Client: The target is ribosome-binding factor A from a Chloroflexota bacterium: MTRRTDRIAGLLQREIGRLTTGRLKDPRLSRFVTIAHVKVSADLGHATVAVTVAGTQDDAREALAGLRSASGYIKRELHQRLNLKRTPELHFVRDTAIEEGDRVLSLLDDIKEQG

The starting minibinder is: DDDDDEEEAQKIFQKSDSLLYEIIKKVPEITSLKELKKAVKDIKDESEKIEKKAKKALKKRKKKGDKGGKQIDEALRDALLILKQIDKIAKALD

Folding the sequences together gives this model.
């Protein structure tokens, strides 16, 4: 993990968020989505884009399908806006922030029992 | 009108999610419980401002009897669930 991949991940998170908020007109993207985090592979060829979607699991599935359908457009827009030598291939996945928060709570409970 | 409510709900949901995720990211990075308590307390303080906005927005929409924004209400309620999680984490660190 390098500072370069972290910097690129931050740029991708910001720009993909901008695009999903205002530029995509796919009806499947009418849900409220958040780009929770981006991880970029060491060779800079792939980026995993974790997306949080308001609503049900079906709503999340529909929003992810829309993002995947639009990935070519998103990649092209990223290439034009970010002066990158190569724009990573985008892999959209569902983020589970609430479940991860539960894991943090379990960790904190374990620490208190040991203390 | 409805577009303004939608934009507000989106901002509230997005900010709530961002705040919780900042806590999640800090846990493996911080080597001191004191530092974690400080970071989480700062995030909790910000989350209280967002909670007030979310509750006010839901109350305003219920008072108007708005029927065209089920997903707007759903996003605001999901934001409140996220903010409740932040509160639980902050209390666990006390």
């Amino acid at each position: 993990m390098t500072r370069r991949t972290d910097r690129i991940a931050g740029l991708l998170q910001r720009e993909i968020g901008r695009l999903t908020t205002g530029r995509l007109k796919d009806p499947r993207l009418s849900r409220f989505v958040t780009i929770a985090h981006v991880k970029v592979s060491a060779d800079l060829g792939h980026a995993t884009v974790a997306v949080t979607v308001a609503g049900t699991q079906d709503d999340a599935r529909e929003a992810l399908a829309g993002l995947r359908s639009a990935s070519g457009y998103i990649k092209r827009e990223l290439h034009q806006r970010l002066n990158l030598k190569r724009t990573p291939e985008l892999h959209f996945v569902r983020d589970t922030a609430i479940e991860e928060g539960d894991r943090v709570l379990s960790l904190l409970d374990d620490i208190k029992e040991q203390g | 009108d409805d577009d303004d409510d939608e934009e507000e709900a989106q901002k509230i949901f997005q900010k709530s999610d961002s705040l919780l995720y900042e806590i999640i990211k800090k846990v493996p990075e911080i080597t001191s419980l004191k530092e974690l308590k400080k970071a989480v307390k700062d995030i909790k303080d910000e989350s209280e401002k967002i909670e007030k906005k979310a509750k006010k927005a839901l109350k305003k929409r219920k008072k108007k009897g708005d029927k065209g924004g089920k997903q707007i209400d759903e996003a605001l309620r999901d934001a409140l669930l996220i903010l409740k999680q932040i509160d639980k984490i902050a209390k666990a660190l006390d």

Consultant: Every structure and binding outcome here comes from computed models of the complex, not from measurement.

Client: What does I89L, in the binder's third helix, do?

Consultant: It is predicted to destabilize the complex severely. Ile89 rests against the target's Val104 and Leu105, whereas the mutant cannot be placed reliably on the target. Leucine is similarly hydrophobic, so isoleucine's branching may matter here.

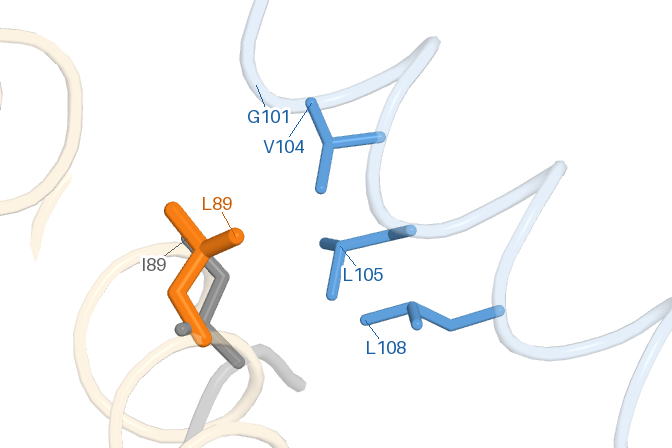
I89L, with the old side chain gray, the new one orange, and target residues Gly101, Val104, Leu105 and Leu108 blue. The close-ups each come from a single predicted structure, whose polar contacts are dashed; a bond that most other predictions lack is treated as absent in the text.

Client: And D17P, in the first helix?

Consultant: A predicted gain, so this mutant becomes the parent sequence. Asp17 touches the target's Thr34 and hydrogen-bonds to Thr52, but lies near the negative Asp95. Proline sits against target Ala36 instead. Relief from charge repulsion may contribute, as may the fit of the ring.

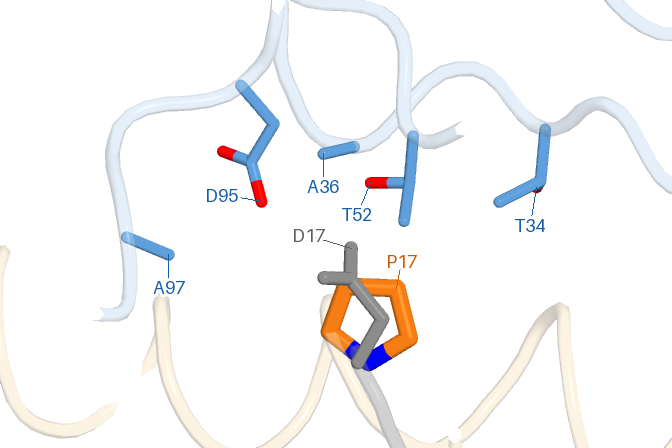
D17P beside target residues Thr34, Ala36, Thr52 and Asp95.

Client: What about S18I, next door?

Consultant: It comes out ahead and is kept. Ser18 has no consistent partner, while isoleucine grazes the target's Gln13, Ile35 and Ala36. Hydrogen bonds also appear from the binder's Phe13 backbone to target Thr34, and from binder Gln14 to target Thr21, so the benefit may be partly indirect.

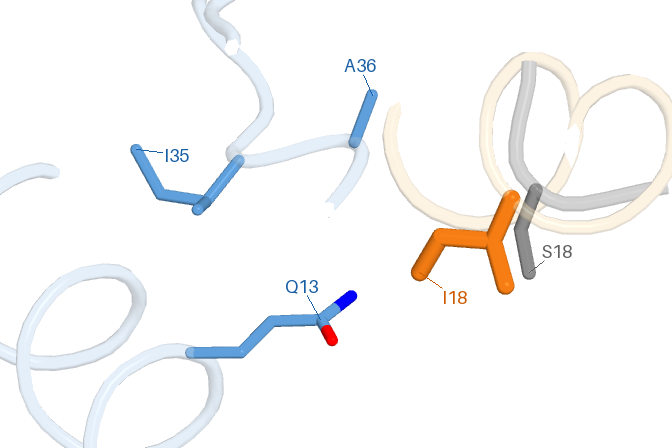
S18I with target residues Gln13, Ile35 and Ala36.

Client: How does P17A fare?

Consultant: It is a much poorer predicted binder. In the parent sequence, Pro17 now meets the target's Thr34 and Thr52; alanine retains only Thr52, and the hydrogen bonds that came with Ile18 disappear. Since alanine is also uncharged, proline's shape or backbone constraint probably matters beyond charge removal.

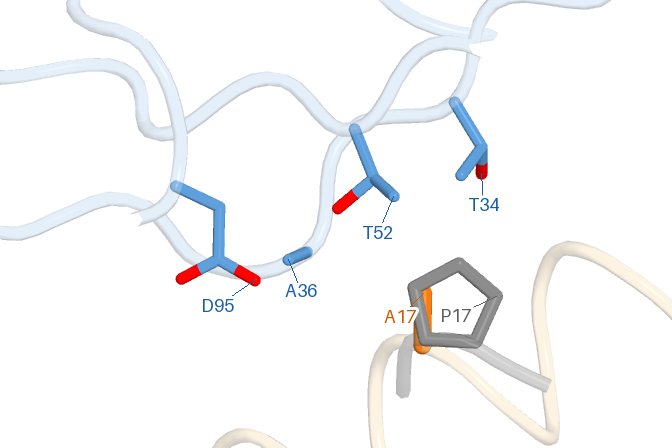
P17A near target residues Thr34, Ala36 and Thr52.

Client: And A9N/L20F, both in the first helix?

Consultant: A large predicted loss. Ala9 nestles against target Phe32, which the polar asparagine only skims. The bulkier Phe20 keeps target Ala97 but trades Ile98 for Glu100 and Gly101. Either substitution could be disturbing hydrophobic packing, and their effects cannot be separated.

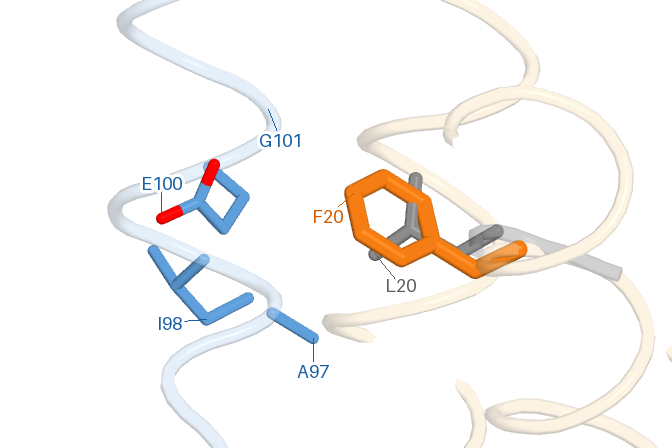
L20F among target residues Ala97, Ile98, Glu100 and Gly101.

Client: What if P17D restores the aspartate?

Consultant: That falls far behind in the prediction. Asp17 recovers its hydrogen bond to target Thr52, but lacks proline's contact with Thr34 and again lies near Asp95. The bond apparently cannot make up for losing the ring and bringing like charges together.

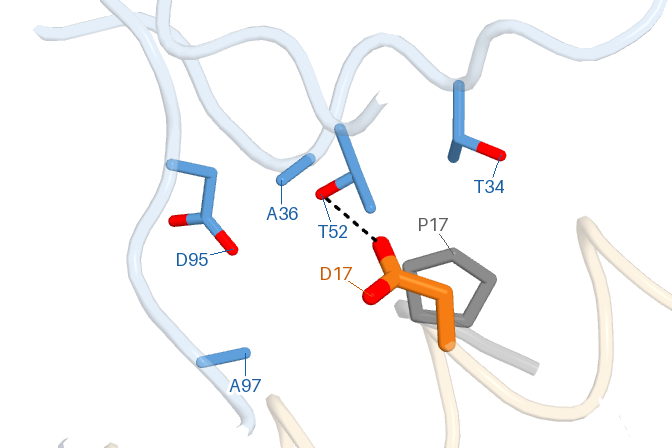
P17D with target residues Thr34, Thr52 and Asp95.

Client: What happens with I86T, in the third helix?

Consultant: Predicted binding is about the same, and Ile86 stays. Neither side chain engages the target consistently, which may be why a smaller, more polar one is tolerated.

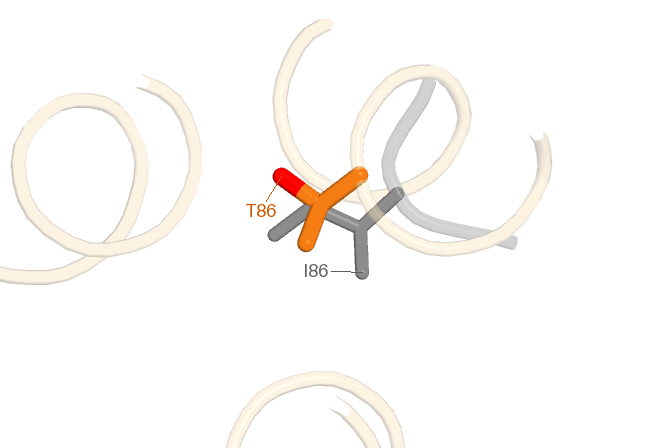
I86T, with no target residue near enough to draw.

Client: And F13L, in the first helix?

Consultant: It comes out roughly level in the prediction, so the parent sequence stands. Phe13 spreads across the target's Phe32, Val33, Thr52, Val53 and Ala54, while leucine reaches only Phe32 and Thr52. The contacts do not explain why that costs so little, though the remaining hydrophobic packing may suffice.

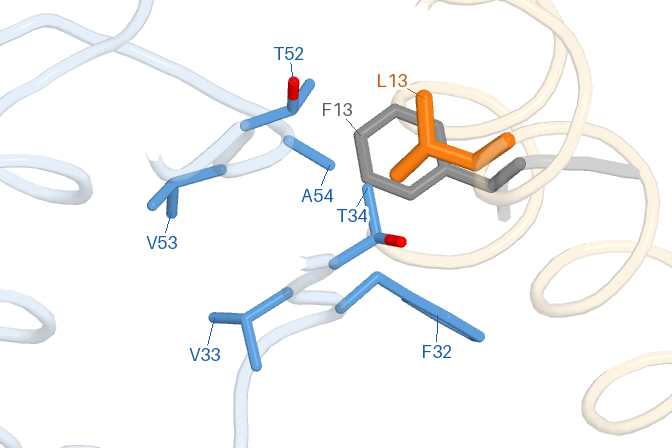
F13L against target residues Phe32, Val33, Thr52, Val53 and Ala54.

Client: How about I89E?

Consultant: It is predicted to destabilize the complex. Glutamate gives up the target's Val104 and Leu105 for Gly101, and binder Gln85 loses its hydrogen bond to the backbone of target Ile98. A charge probably suits this nonpolar patch poorly, and the leucine result suggests that shape counts too.

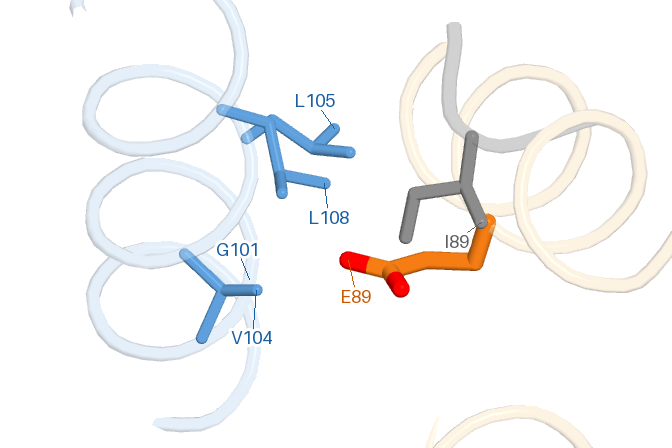
I89E beside target residues Gly101, Val104 and Leu105.

Client: What does I24K do in the first helix?

Consultant: It makes a poorer predicted binder. Ile24 lies against target Glu100; lysine forms a salt bridge with it and reaches Val104. Meanwhile, binder Leu20 loses target Ile98, and binder Val27 shifts from target Val104 to Leu107. The new charge pair may not repay that rearranged packing.

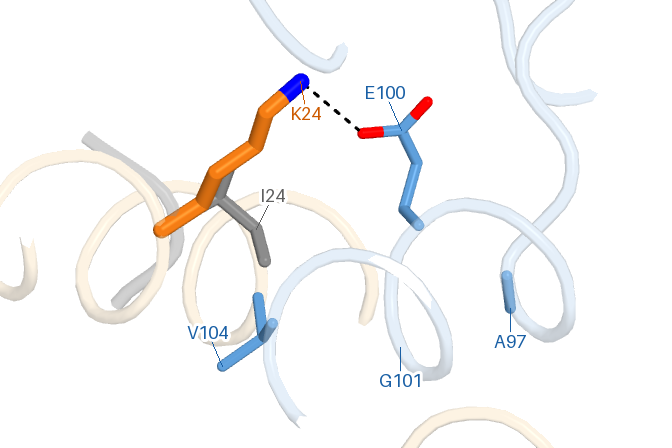
I24K with target residues Glu100 and Val104.

Client: And F13K/Q85Y, across the first and third helices?

Consultant: The predicted loss is large, and no dependable binding arrangement emerges. In the parent sequence, Phe13 covers a largely nonpolar patch, and Gln85 hydrogen-bonds to the target's Asp102 and Ile98 backbone. Burying a lysine or disrupting those bonds could each be costly, but neither is isolated here.

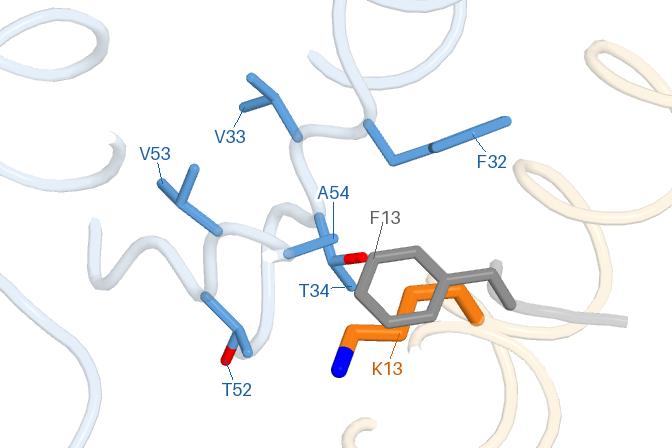
F13K near target residues Phe32, Val33, Thr52 and Val53.

Client: What about L33I, in the second helix?

Consultant: The prediction is essentially unchanged, and Leu33 remains. Both side chains touch target Ile111, a contact that seems to accept either shape.

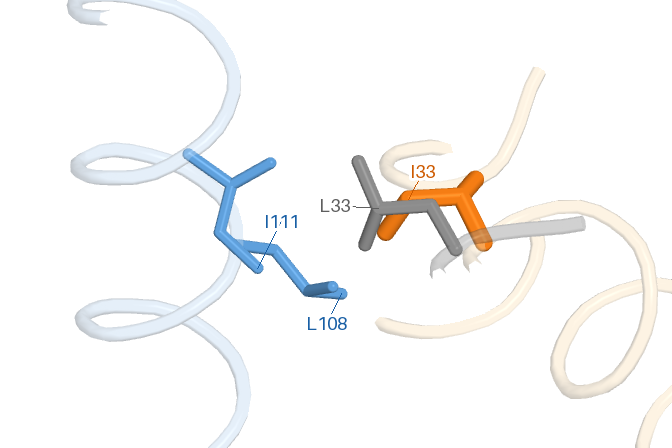
L33I with target residues Leu108 and Ile111.

Client: How does Y21L, in the first helix, compare?

Consultant: It comes out far behind in the prediction. Tyr21 leans on target His37, and leucine keeps that contact while adding Ala36, so the local contacts do not explain the drop. The aromatic ring may matter, or the losses elsewhere: binder Gln14 parts from target Thr21, and binder Leu33 from target Ile111.

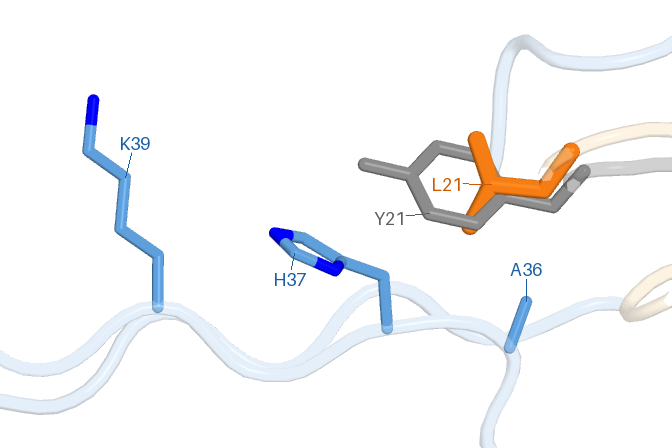
Y21L beside target residues Ala36, His37 and Lys39.

Client: And K25D/I82H, in the first and third helices?

Consultant: The pair is predicted to stabilize the complex, and both join the parent sequence. Lys25 has no lasting target contact, whereas aspartate touches and hydrogen-bonds to target His37. His82 preserves isoleucine's contact with target Ile98 and adds a hydrogen bond to Asp95. The binder's Pro17, Ile18 and Tyr21 also settle against target Ala36. Pairing the target's polar groups plausibly helps, though neither substitution can be credited alone.

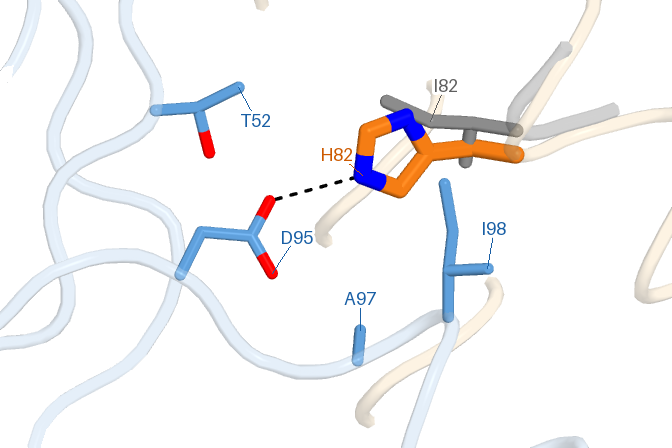
I82H with target residues Thr52, Asp95 and Ile98.

Client: What does E74H do in the third helix?

Consultant: It makes little predicted difference and is not carried forward. Glu74 sits near the target's like-charged Asp59; histidine removes that pairing and touches Gly55. Target Arg31 swaps a hydrogen bond with binder Gln71 for one with Gln10. The repulsion may be weak, or the changes may cancel.

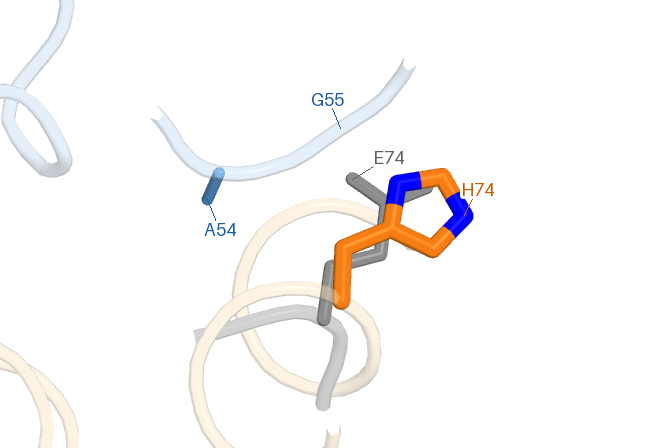
E74H near target residues Ala54 and Gly55.

Client: And Y21M?

Consultant: A predicted loss. Tyr21 now contacts the target's Ala36, His37, Ala50, Asp95 and Ala97, hydrogen-bonding to Asp95 and the backbone of Thr96 and Ala97. Methionine keeps Ala36, His37 and Ala97 but makes none of those bonds. Together with Y21L, this suggests that hydrophobic bulk alone cannot replace tyrosine's ring and hydroxyl.

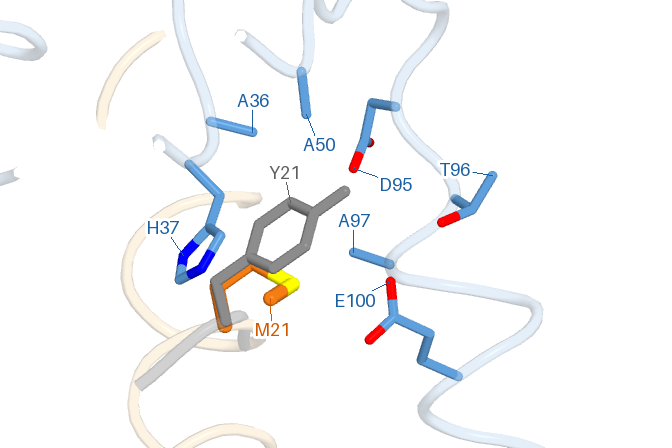
Y21M among target residues Ala36, His37, Ala50, Asp95, Thr96 and Ala97.

Client: What about L20Y/K88E, in the first and third helices?

Consultant: This mutant is a far poorer predicted binder. Tyr20 stays on target Ala97 and hydrogen-bonds to its backbone, but loses Ile98. Lys88 lies along target Leu105, while glutamate finds no regular partner. Binder Tyr21 also loses its contact with target Ala50 and its bond to the Thr96 backbone. Lost packing from either substitution could be responsible.

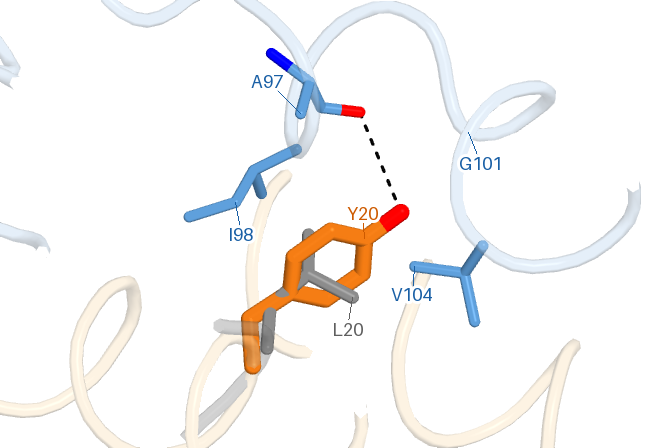
L20Y beside target residues Ala97, Ile98 and Gly101.

Client: Which design is best overall?

Consultant: The one carrying D17P/S18I/K25D/I82H, a far better predicted binder than the starting design, with a confidently modelled interface: DDDDDEEEAQKIFQKSPILLYEIIDKVPEITSLKELKKAVKDIKDESEKIEKKAKKALKKRKKKGDKGGKQIDEALRDALLHLKQIDKIAKALD

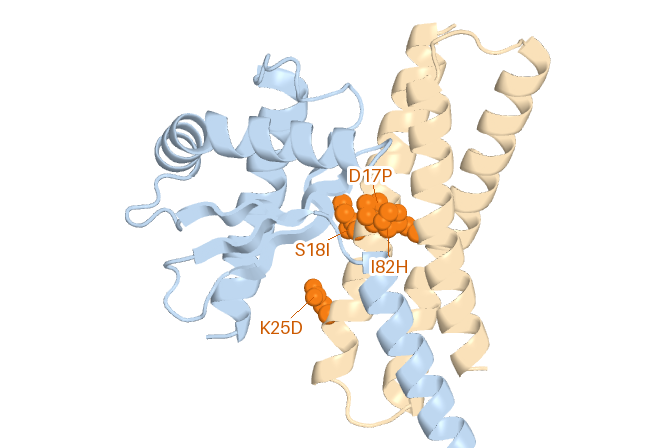
The final complex, with the target pale blue, the binder pale orange, and side chains that differ from the start as orange spheres.

Client: So what does this target want from a binder?

Consultant: The predictions favor broad hydrophobic packing, mainly from the first and third helices, with well-placed hydrogen bonds. Against the target's strands, they favor proline at binder position 17, isoleucine over serine at 18, and tyrosine at 21. Asp25 and His82 are favored as a pair, bonding to target His37 and Asp95. Around target Phe32 sit the binder's Ala9, Ile72, Ala75 and a hydrophobic residue at 13, where phenylalanine and leucine fare similarly.

Along the target helix that begins at Ala97, the models favor keeping the binder's aliphatic Leu20, Ile24 and Ile89, with Gln85 for hydrogen bonding and Lys88 for packing. The evidence for positions 9, 20, 85 and 88 comes only from double mutants, while 33, 74 and 86 tolerate the substitutions tried.

The predictions argue against aspartate or alanine at 17, leucine or methionine at 21, lysine at 24, leucine or glutamate at 89 and, less certainly, aromatic rings at 20. They tend to favor new polar contacts where the surrounding hydrophobic packing survives.